# Shaping a helical minibinder to guanylate kinase

One phenylalanine on a loop of Rotaria guanylate kinase meets four residues of our starting minibinder. Beside it lie a target helix and an arginine-bearing loop. The structures and binding outcomes here are all computed, and none comes from an experiment.

Target: MALTTPKQPRTVVISGPSGSGKSTLVSKLLGEYPSTFVFTISHTTRRPRSDERNGREYHFIQRSKMEAMIANEEFVEWSEFASNLYGTSKATFKNVATSGCIWLRIVDKIAVKNIRETDHNALFICINPPSYEVLSQRLRDRNTDTETARENRLQEARESMQFSKKPGIYDYIIENDQLDVAYEKLKEILRPEIEAVLHQQKTNDDTK

Starting binder, 69 residues: MSLSEALRNQFRFLVELSDDEDAPIIEIIAASFDTASDEEMVRLLKRLGRKWYSDEEFDRIIEELRARA

This is the structural model for those sequences.
């Protein structure tokens, strides 16, 4: 059984390539609704990519350590995908389960596949640039990468955008051309979930 | 959720939004959660979050977290 229950708000999974403006949209969302979302960092045995850091995208640990944690029942859920383990620890999930907040997960396409198989009630949203050409220009304009690093990011982005077009992967795809427009689309998609959390919080306050 | 728990949640969000230049302050914050006051943690988190939030925006965020605690 997946981690979802009738009383916990739906999990919201946001993905999209580097340079899509995903972080800016998420920062606006969290600024407007500071008490509506809970964020966690999952464990994985896959190796971090060159632009990933332990403790940010995942807790990146050795397979033997994660298998030991699984044997010690330290995870509420775990799965194997593409020869790597992924999981949410019991300690991490306690905060989600008691929060009454939307569990916000910001992940790559590999994790999207994994979560779709383990949490059938999650809401999946992809943030894309308007086109690959716009993304390519955005990455070049940052001028912070070597040519090799930029080429790798572009290839990953191309794969991510192609992945997003597959039916049944994402419930919504937001093309982020104008930030304010994209943000309003994001809020409208999330409005039922956000309103449910706010309503429950007001009800809890009134009964205290 | 306690204010301490809410501040840990904000830290996780800010870490997700961070880049490599933020690593030193992230390490300080991570090491400080067991010993620092909530006020000290607010000041540190404000510094980490300045690329995303003005001081005024962050103060409003913290005010809401306190109200929900």
């Amino acid at each position: 059984m997946a981690l979802t229950t009738p009383k916990q708000p739906r999990t919201v999974v946001i993905s999209g390539p580097s340079g899509s403006g995903k972080s800016t949209l998420v920062s606006k969302l969290l600024g407007e609704y500071p008490s509506t979302f809970v964020f966690t960092i999952s464990h994985t045995t896959r190796r971090p990519r060159s632009d990933e850091r332990n403790g940010r995208e995942y807790h990146f640990i050795q397979r033997s350590k994660m298998e030991a944690m699984i044997a010690n029942e330290e995870f509420v859920e775990w799965s194997e995908f593409a020869s790597n383990l992924y999981g949410t620890s019991k300690a991490t999930f306690k905060n989600v389960a008691t929060s009454g907040c939307i569990w916000l997960r910001i992940v790559d396409k590999i994790a999207v596949k994994n979560i779709r198989e383990t949490d059938h009630n999650a809401l999946f949203i992809c943030i894309n640039p308007p086109s690959y050409e716009v993304l390519s220009q955005r990455l070049r304009d940052r001028n912070t990468d070597t040519e090799t690093a930029r080429e790798n990011r572009l290839q990953e982005a191309r794969e991510s955008m192609q992945f997003s077009k597959k039916p049944g992967i994402y419930d919504y795809i937001i093309e982020n051309d104008q930030l304010d427009v994209a943000y309003e689309k994001l809020k409208e998609i999330l409005r039922p979930e956000i309103e449910a959390v706010l309503h429950q919080q007001k009800t809890n306050d009134d009964t205290k | 959720m306690s204010l301490s728990e809410a501040l840990r949640n904000q830290f996780r969000f800010l870490v997700e939004l961070s880049d490599d230049e933020d690593a030193p302050i992230i390490e300080i914050i991570a090491a400080s959660f067991d010993t620092a006051s909530d006020e000290e943690m607010v000041r540190l988190l404000k510094r980490l979050g300045r690329k995303w939030y003005s001081d005024e925006e962050f103060d409003r965020i913290i005010e809401e977290l306190r109200a929900r605690a």

Each design adds mutations to the baseline, the best binder so far. Mutations always refer to the binder, and target residues are marked as such.

## Helix 1 and the surface around target F39

What do F13L, L17M, R60L and R68Q do together?

Prediction: the design scores far below the baseline, with no reliable pose. In helix 1, F13 had rested against target L30, F37, V38 and F39, and L17 against target S23, V26 and S27. Both replacements stay hydrophobic but change shape, while glutamine lacks the charge that paired R68 with target D205.

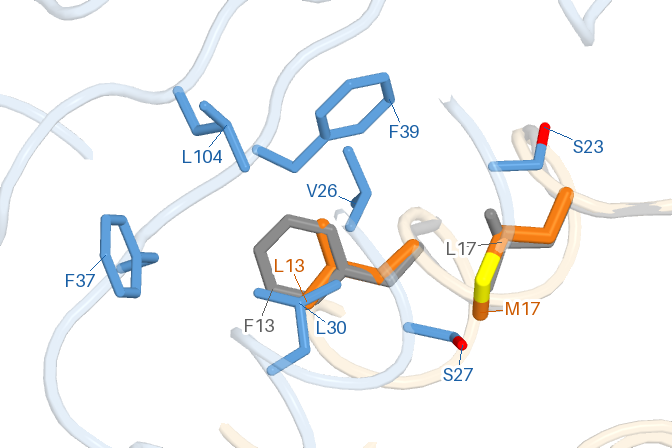
F13L and L17M overlaid on the baseline pose near target V26, L30 and F39, with old side chains gray, new ones orange and the target blue. Dashes in these pictures mark polar contacts in a single prediction; the discussion ignores those that don't recur across predictions.

How about L3F, V15A and D20E?

Prediction: the score is essentially unchanged, so the baseline stays. Alanine loses V15's contact with target R56, and E20 only grazes target F81, whereas D20 had a salt bridge to target R53. Position 3 makes no lasting contact either way. The contacts do not explain why these losses cost so little.

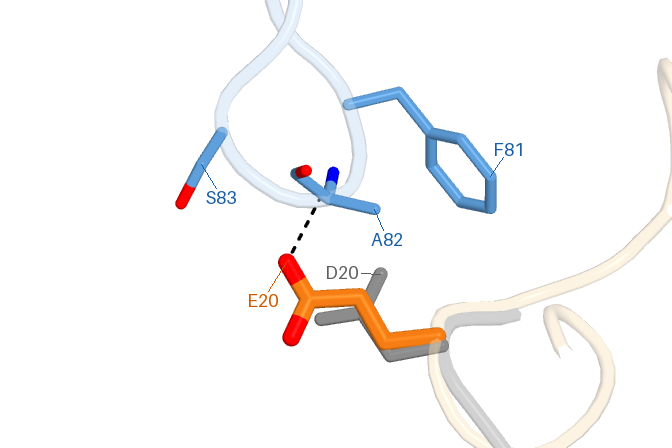
D20E near target F81, A82 and S83, with the old binder overlaid on the new pose.

What happens with F13Q, A23N, W52Y and R68H?

Prediction: binding is much weaker, and no convincing pose emerges. Glutamine brings a polar amide to a largely hydrophobic patch, and tyrosine offers less surface than W52, the loop residue that lay against target S23, T24 and S27. Either could contribute.

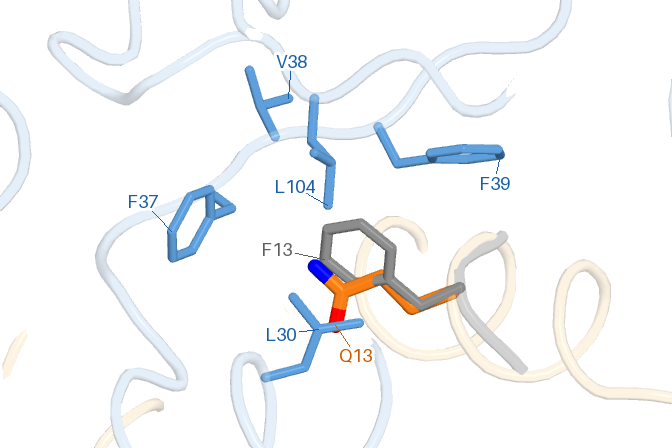
F13Q overlaid on the baseline pose beside target L30, F37 and F39.

Where do F13M, E16H, I61L and R68Y lead?

Prediction: they land far below the baseline. M13 keeps target L30 and F39 but loses F37 and V38. In helix 4, L61 loses target G31, and Y68 gives up the salt bridge. H16 adds a hydrogen bond to the backbone of target R56, apparently too little to compensate.

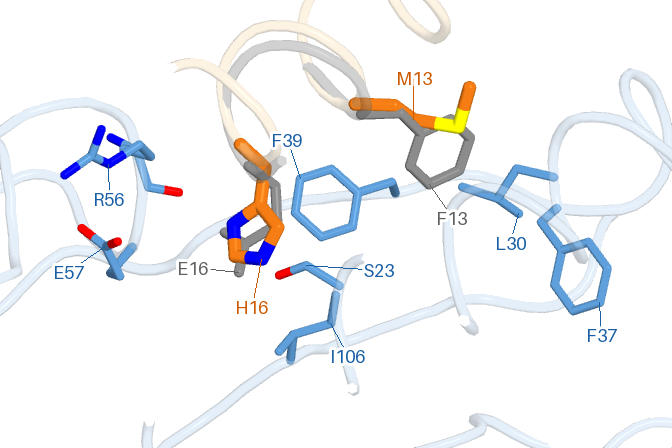
F13M and E16H with target L30, F39, R56 and I106.

And F13D, D20L, A23L and I61K?

Prediction: this design binds far more weakly and has no dependable pose. It places charges where F13 and I61 made nonpolar contacts, and removes the acid that paired with target R53. Burying a charge costs it favorable interactions with water, which may be part of the problem.

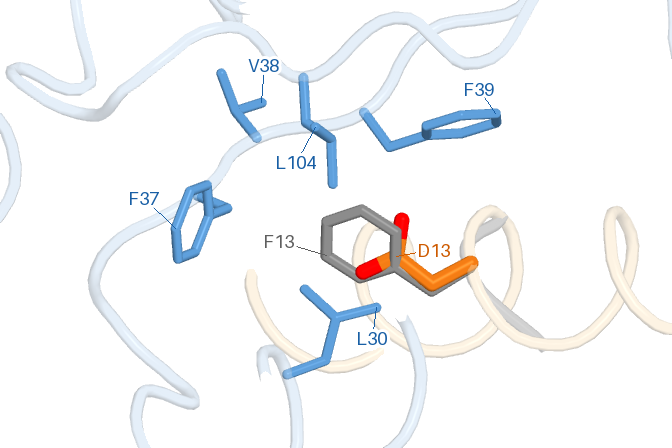
F13D overlaid on the baseline pose near target L30, V38 and F39.

What comes of R8E, F13A, E16I and Y53F?

Prediction: the score drops sharply, and the pose is uncertain. Alanine removes the ring at 13, isoleucine replaces the glutamate lying against target F39 and I106, and F53 lacks tyrosine's hydroxyl, the likely donor to the backbone of target S27. Their effects cannot be separated.

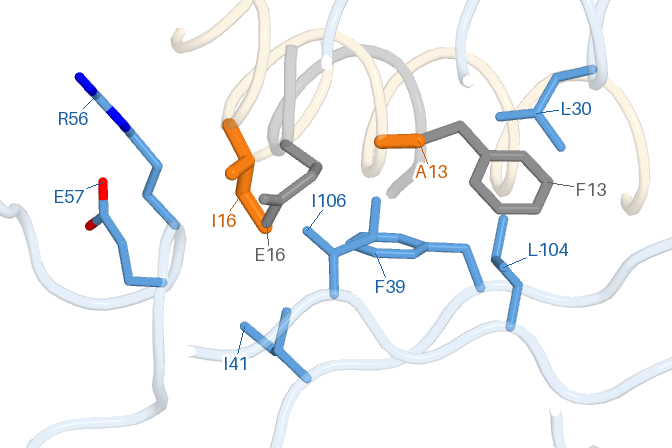
E16I and F13A among target L30, F39 and I106.

How do N9S, V15A, D20E and I25L compare?

Prediction: the design scores well below the baseline, by a large margin. N9's amide hydrogen-bonds to the backbone of target F37 and F39, but the shorter serine reaches only F39. E20 keeps the salt bridge to target R53. Since V15A and D20E were tolerated earlier, suspicion falls on N9S, though I25L, away from the interface, could also matter.

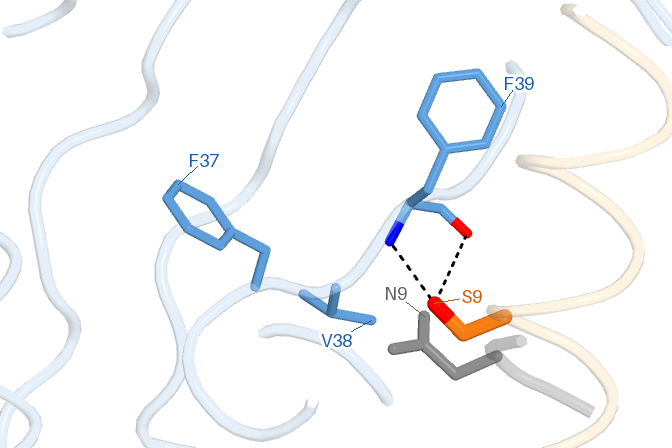
N9S beside target F37, V38 and F39.

What is the effect of F13G, E16R and S37T?

Prediction: the design binds more tightly and becomes the baseline, carrying all three mutations forward. G13 only brushes target L30 and F39, while R16 lies against target E57 and I106 and hydrogen-bonds to the latter's backbone. Binder Q10 gains a hydrogen bond to the backbone of target P34, and T37 has no lasting contact.

The ring at 13 is therefore dispensable in this combination. Removing it may let the helix settle differently, but no design tests that alone.

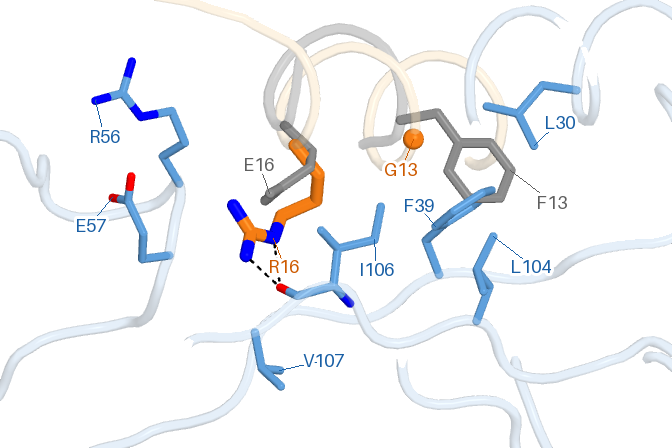
E16R and F13G with target L30, F39, E57 and I106.

## Where helix 1 meets target V26 and R56

What follows from V15R, L17Q and E64R?

Prediction: the score falls far below the new baseline, without a trustworthy pose. R15 puts a positive charge where valine touched target R56, inviting repulsion. Q17 makes the contact with target V26 polar, and R64 reverses a charge beside target P34.

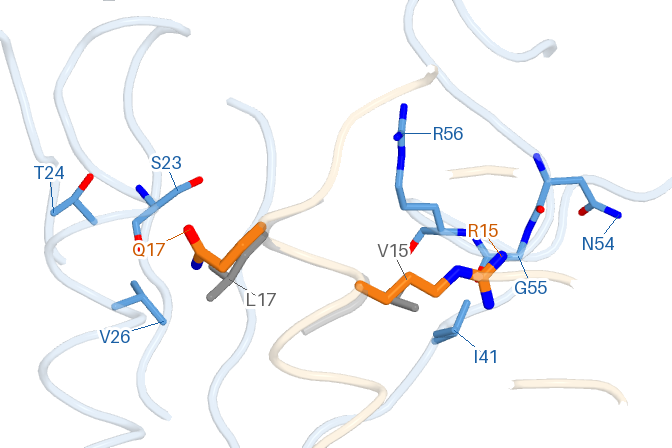
L17Q and V15R overlaid on the baseline pose near target S23, V26 and R56.

What about V15Y, R16E, S18D and Y53I?

Prediction: much weaker binding, with the pose unresolved. Restoring glutamate at 16 puts an acid where arginine touched the acidic target E57. Y15 may crowd target R56, and I53 has no side-chain donor for the backbone of target S27.

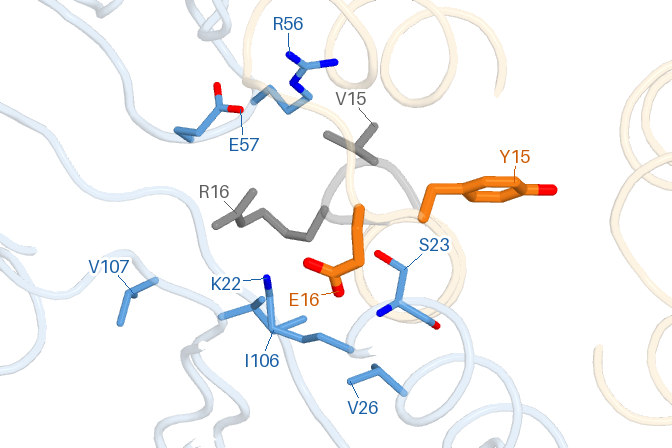
R16E and V15Y overlaid on the baseline pose beside target R56, E57 and I106.

## Helix 2 and the loop from target R53 to H59

How does the binder respond to R16A, D20E, A23Q and A30Y?

Prediction: it scores above the baseline and replaces it, with all four mutations kept. A16 retains contact with target I106 but loses arginine's hydrogen bond. E20 packs and forms a salt bridge with target R53, whereas D20 had bridged both R53 and R56.

Two helix 2 positions with no lasting contact now reach the target. Q23 lies against target R53 and hydrogen-bonds to the backbone of target N54, while Y30 touches target G55 and H59 and hydrogen-bonds to G55's backbone. Binder V15 also gains target I41, and binder I26 gains target R56. This broader interface plausibly explains the gain, though no single mutation can claim it.

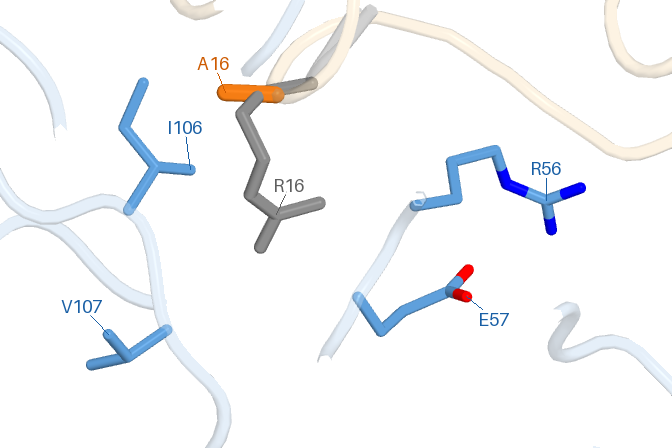
R16A near target R56, E57 and I106.

What changes with D19E, P24E and A67R?

Prediction: the design binds more weakly. Position 19 keeps its backbone hydrogen bond to target R56, and positions 24 and 67 stay off the interface. Yet E20 loses target R53 and V15 loses target I41, suggesting that the mutations shift their neighbors.

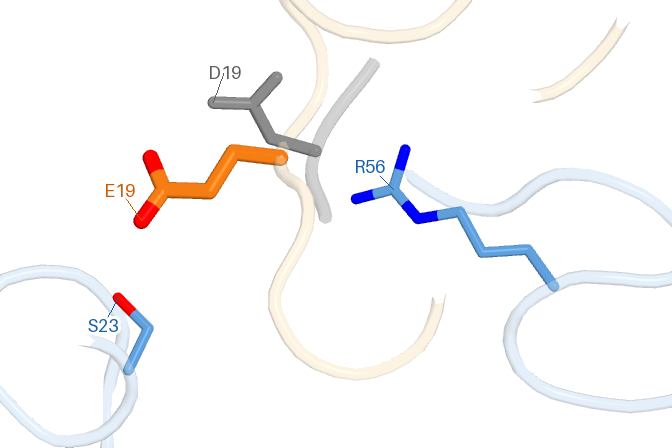
D19E beside target S23 and R56.

Where do L17P, E20D, Y30W and I61P leave the design?

Prediction: far below the baseline, with no credible pose. Proline lacks the backbone NH that helices use for hydrogen bonding, so it may distort both helix 1 and helix 4. Tryptophan also removes Y30's hydroxyl, and D20 shortens the reach toward target R53.

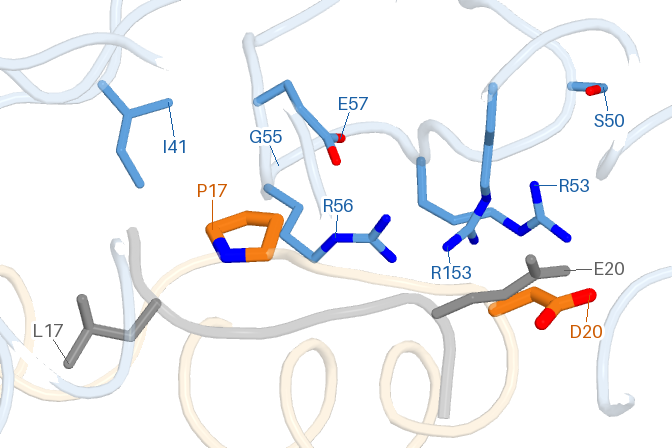
E20D and L17P overlaid on the baseline pose with target I41, R53 and R56.

How do N9D, E20D, I26M and Y30F fare?

Prediction: binding weakens greatly, and the pose is again in doubt. Aspartate cannot donate hydrogen bonds as N9's amide does, and F30 lacks the hydroxyl that probably bonds to target G55. M26 also reshapes the contact with target R56. Each swap looks conservative, yet two remove hydrogen-bond donors.

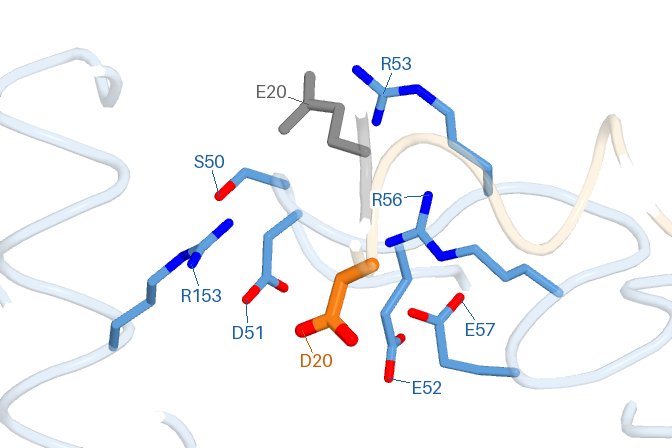
E20D overlaid on the baseline pose near target S50, R53 and R56.

## Helix 1 and the binder's tyrosine loop

What do M1I, G13I, V15Y and Y53T bring?

Prediction: a steep fall in score, with no settled pose. I13 and Y15 add bulk near target F39 and R56, where the baseline may have little room. Threonine keeps a hydroxyl at 53 but lacks tyrosine's reach toward target S27 and G31.

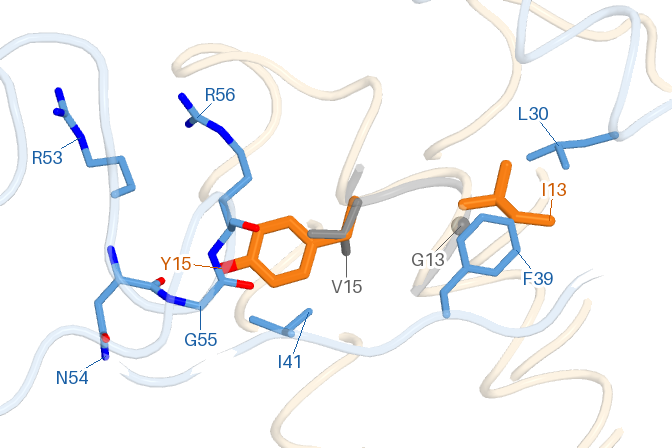
V15Y and G13I overlaid on the baseline pose near target L30, F39, I41 and R56.

## The whole interface

The best design differs from the start by F13G, E16A, D20E, A23Q, A30Y and S37T. It scores far above the starting binder, and its interface is predicted with confidence.

Final sequence: MSLSEALRNQFRGLVALSDEEDQPIIEIIYASFDTATDEEMVRLLKRLGRKWYSDEEFDRIIEELRARA

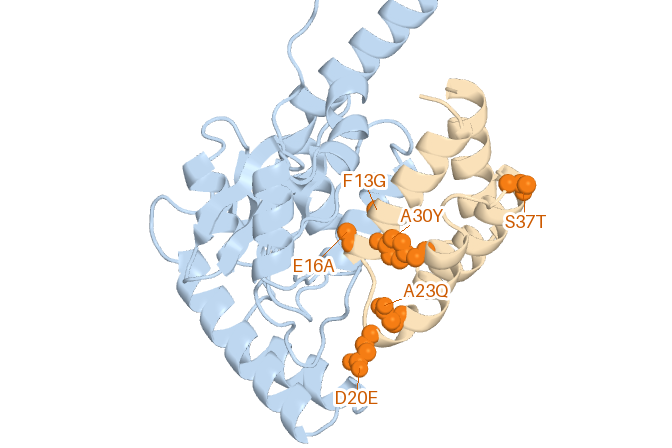
The final complex, with the target pale blue, the binder pale orange and side chains that differ from the start as orange spheres.

The predictions favor a binder that hydrogen-bonds to the target's backbone at several places: an amide at 9 for target F37 and F39, another at 23 for target N54, and tyrosines at 30 and 53 for target G55 and S27. An acid at 20 pairs with target R53, and arginine at 68 with target D205.

Nonpolar packing fills in between, with V15 on target I41 and R56, L17 on target V26, I26 on target R56, and I61 and L65 on target P34. Small residues at 13 and 16 suit the final combination.

The predictions discourage helix prolines, added bulk at 15, polar replacements at 17 and 61, and loss of the hydrogen-bond donors. Because the mutations always came in groups, each of these preferences remains an inference.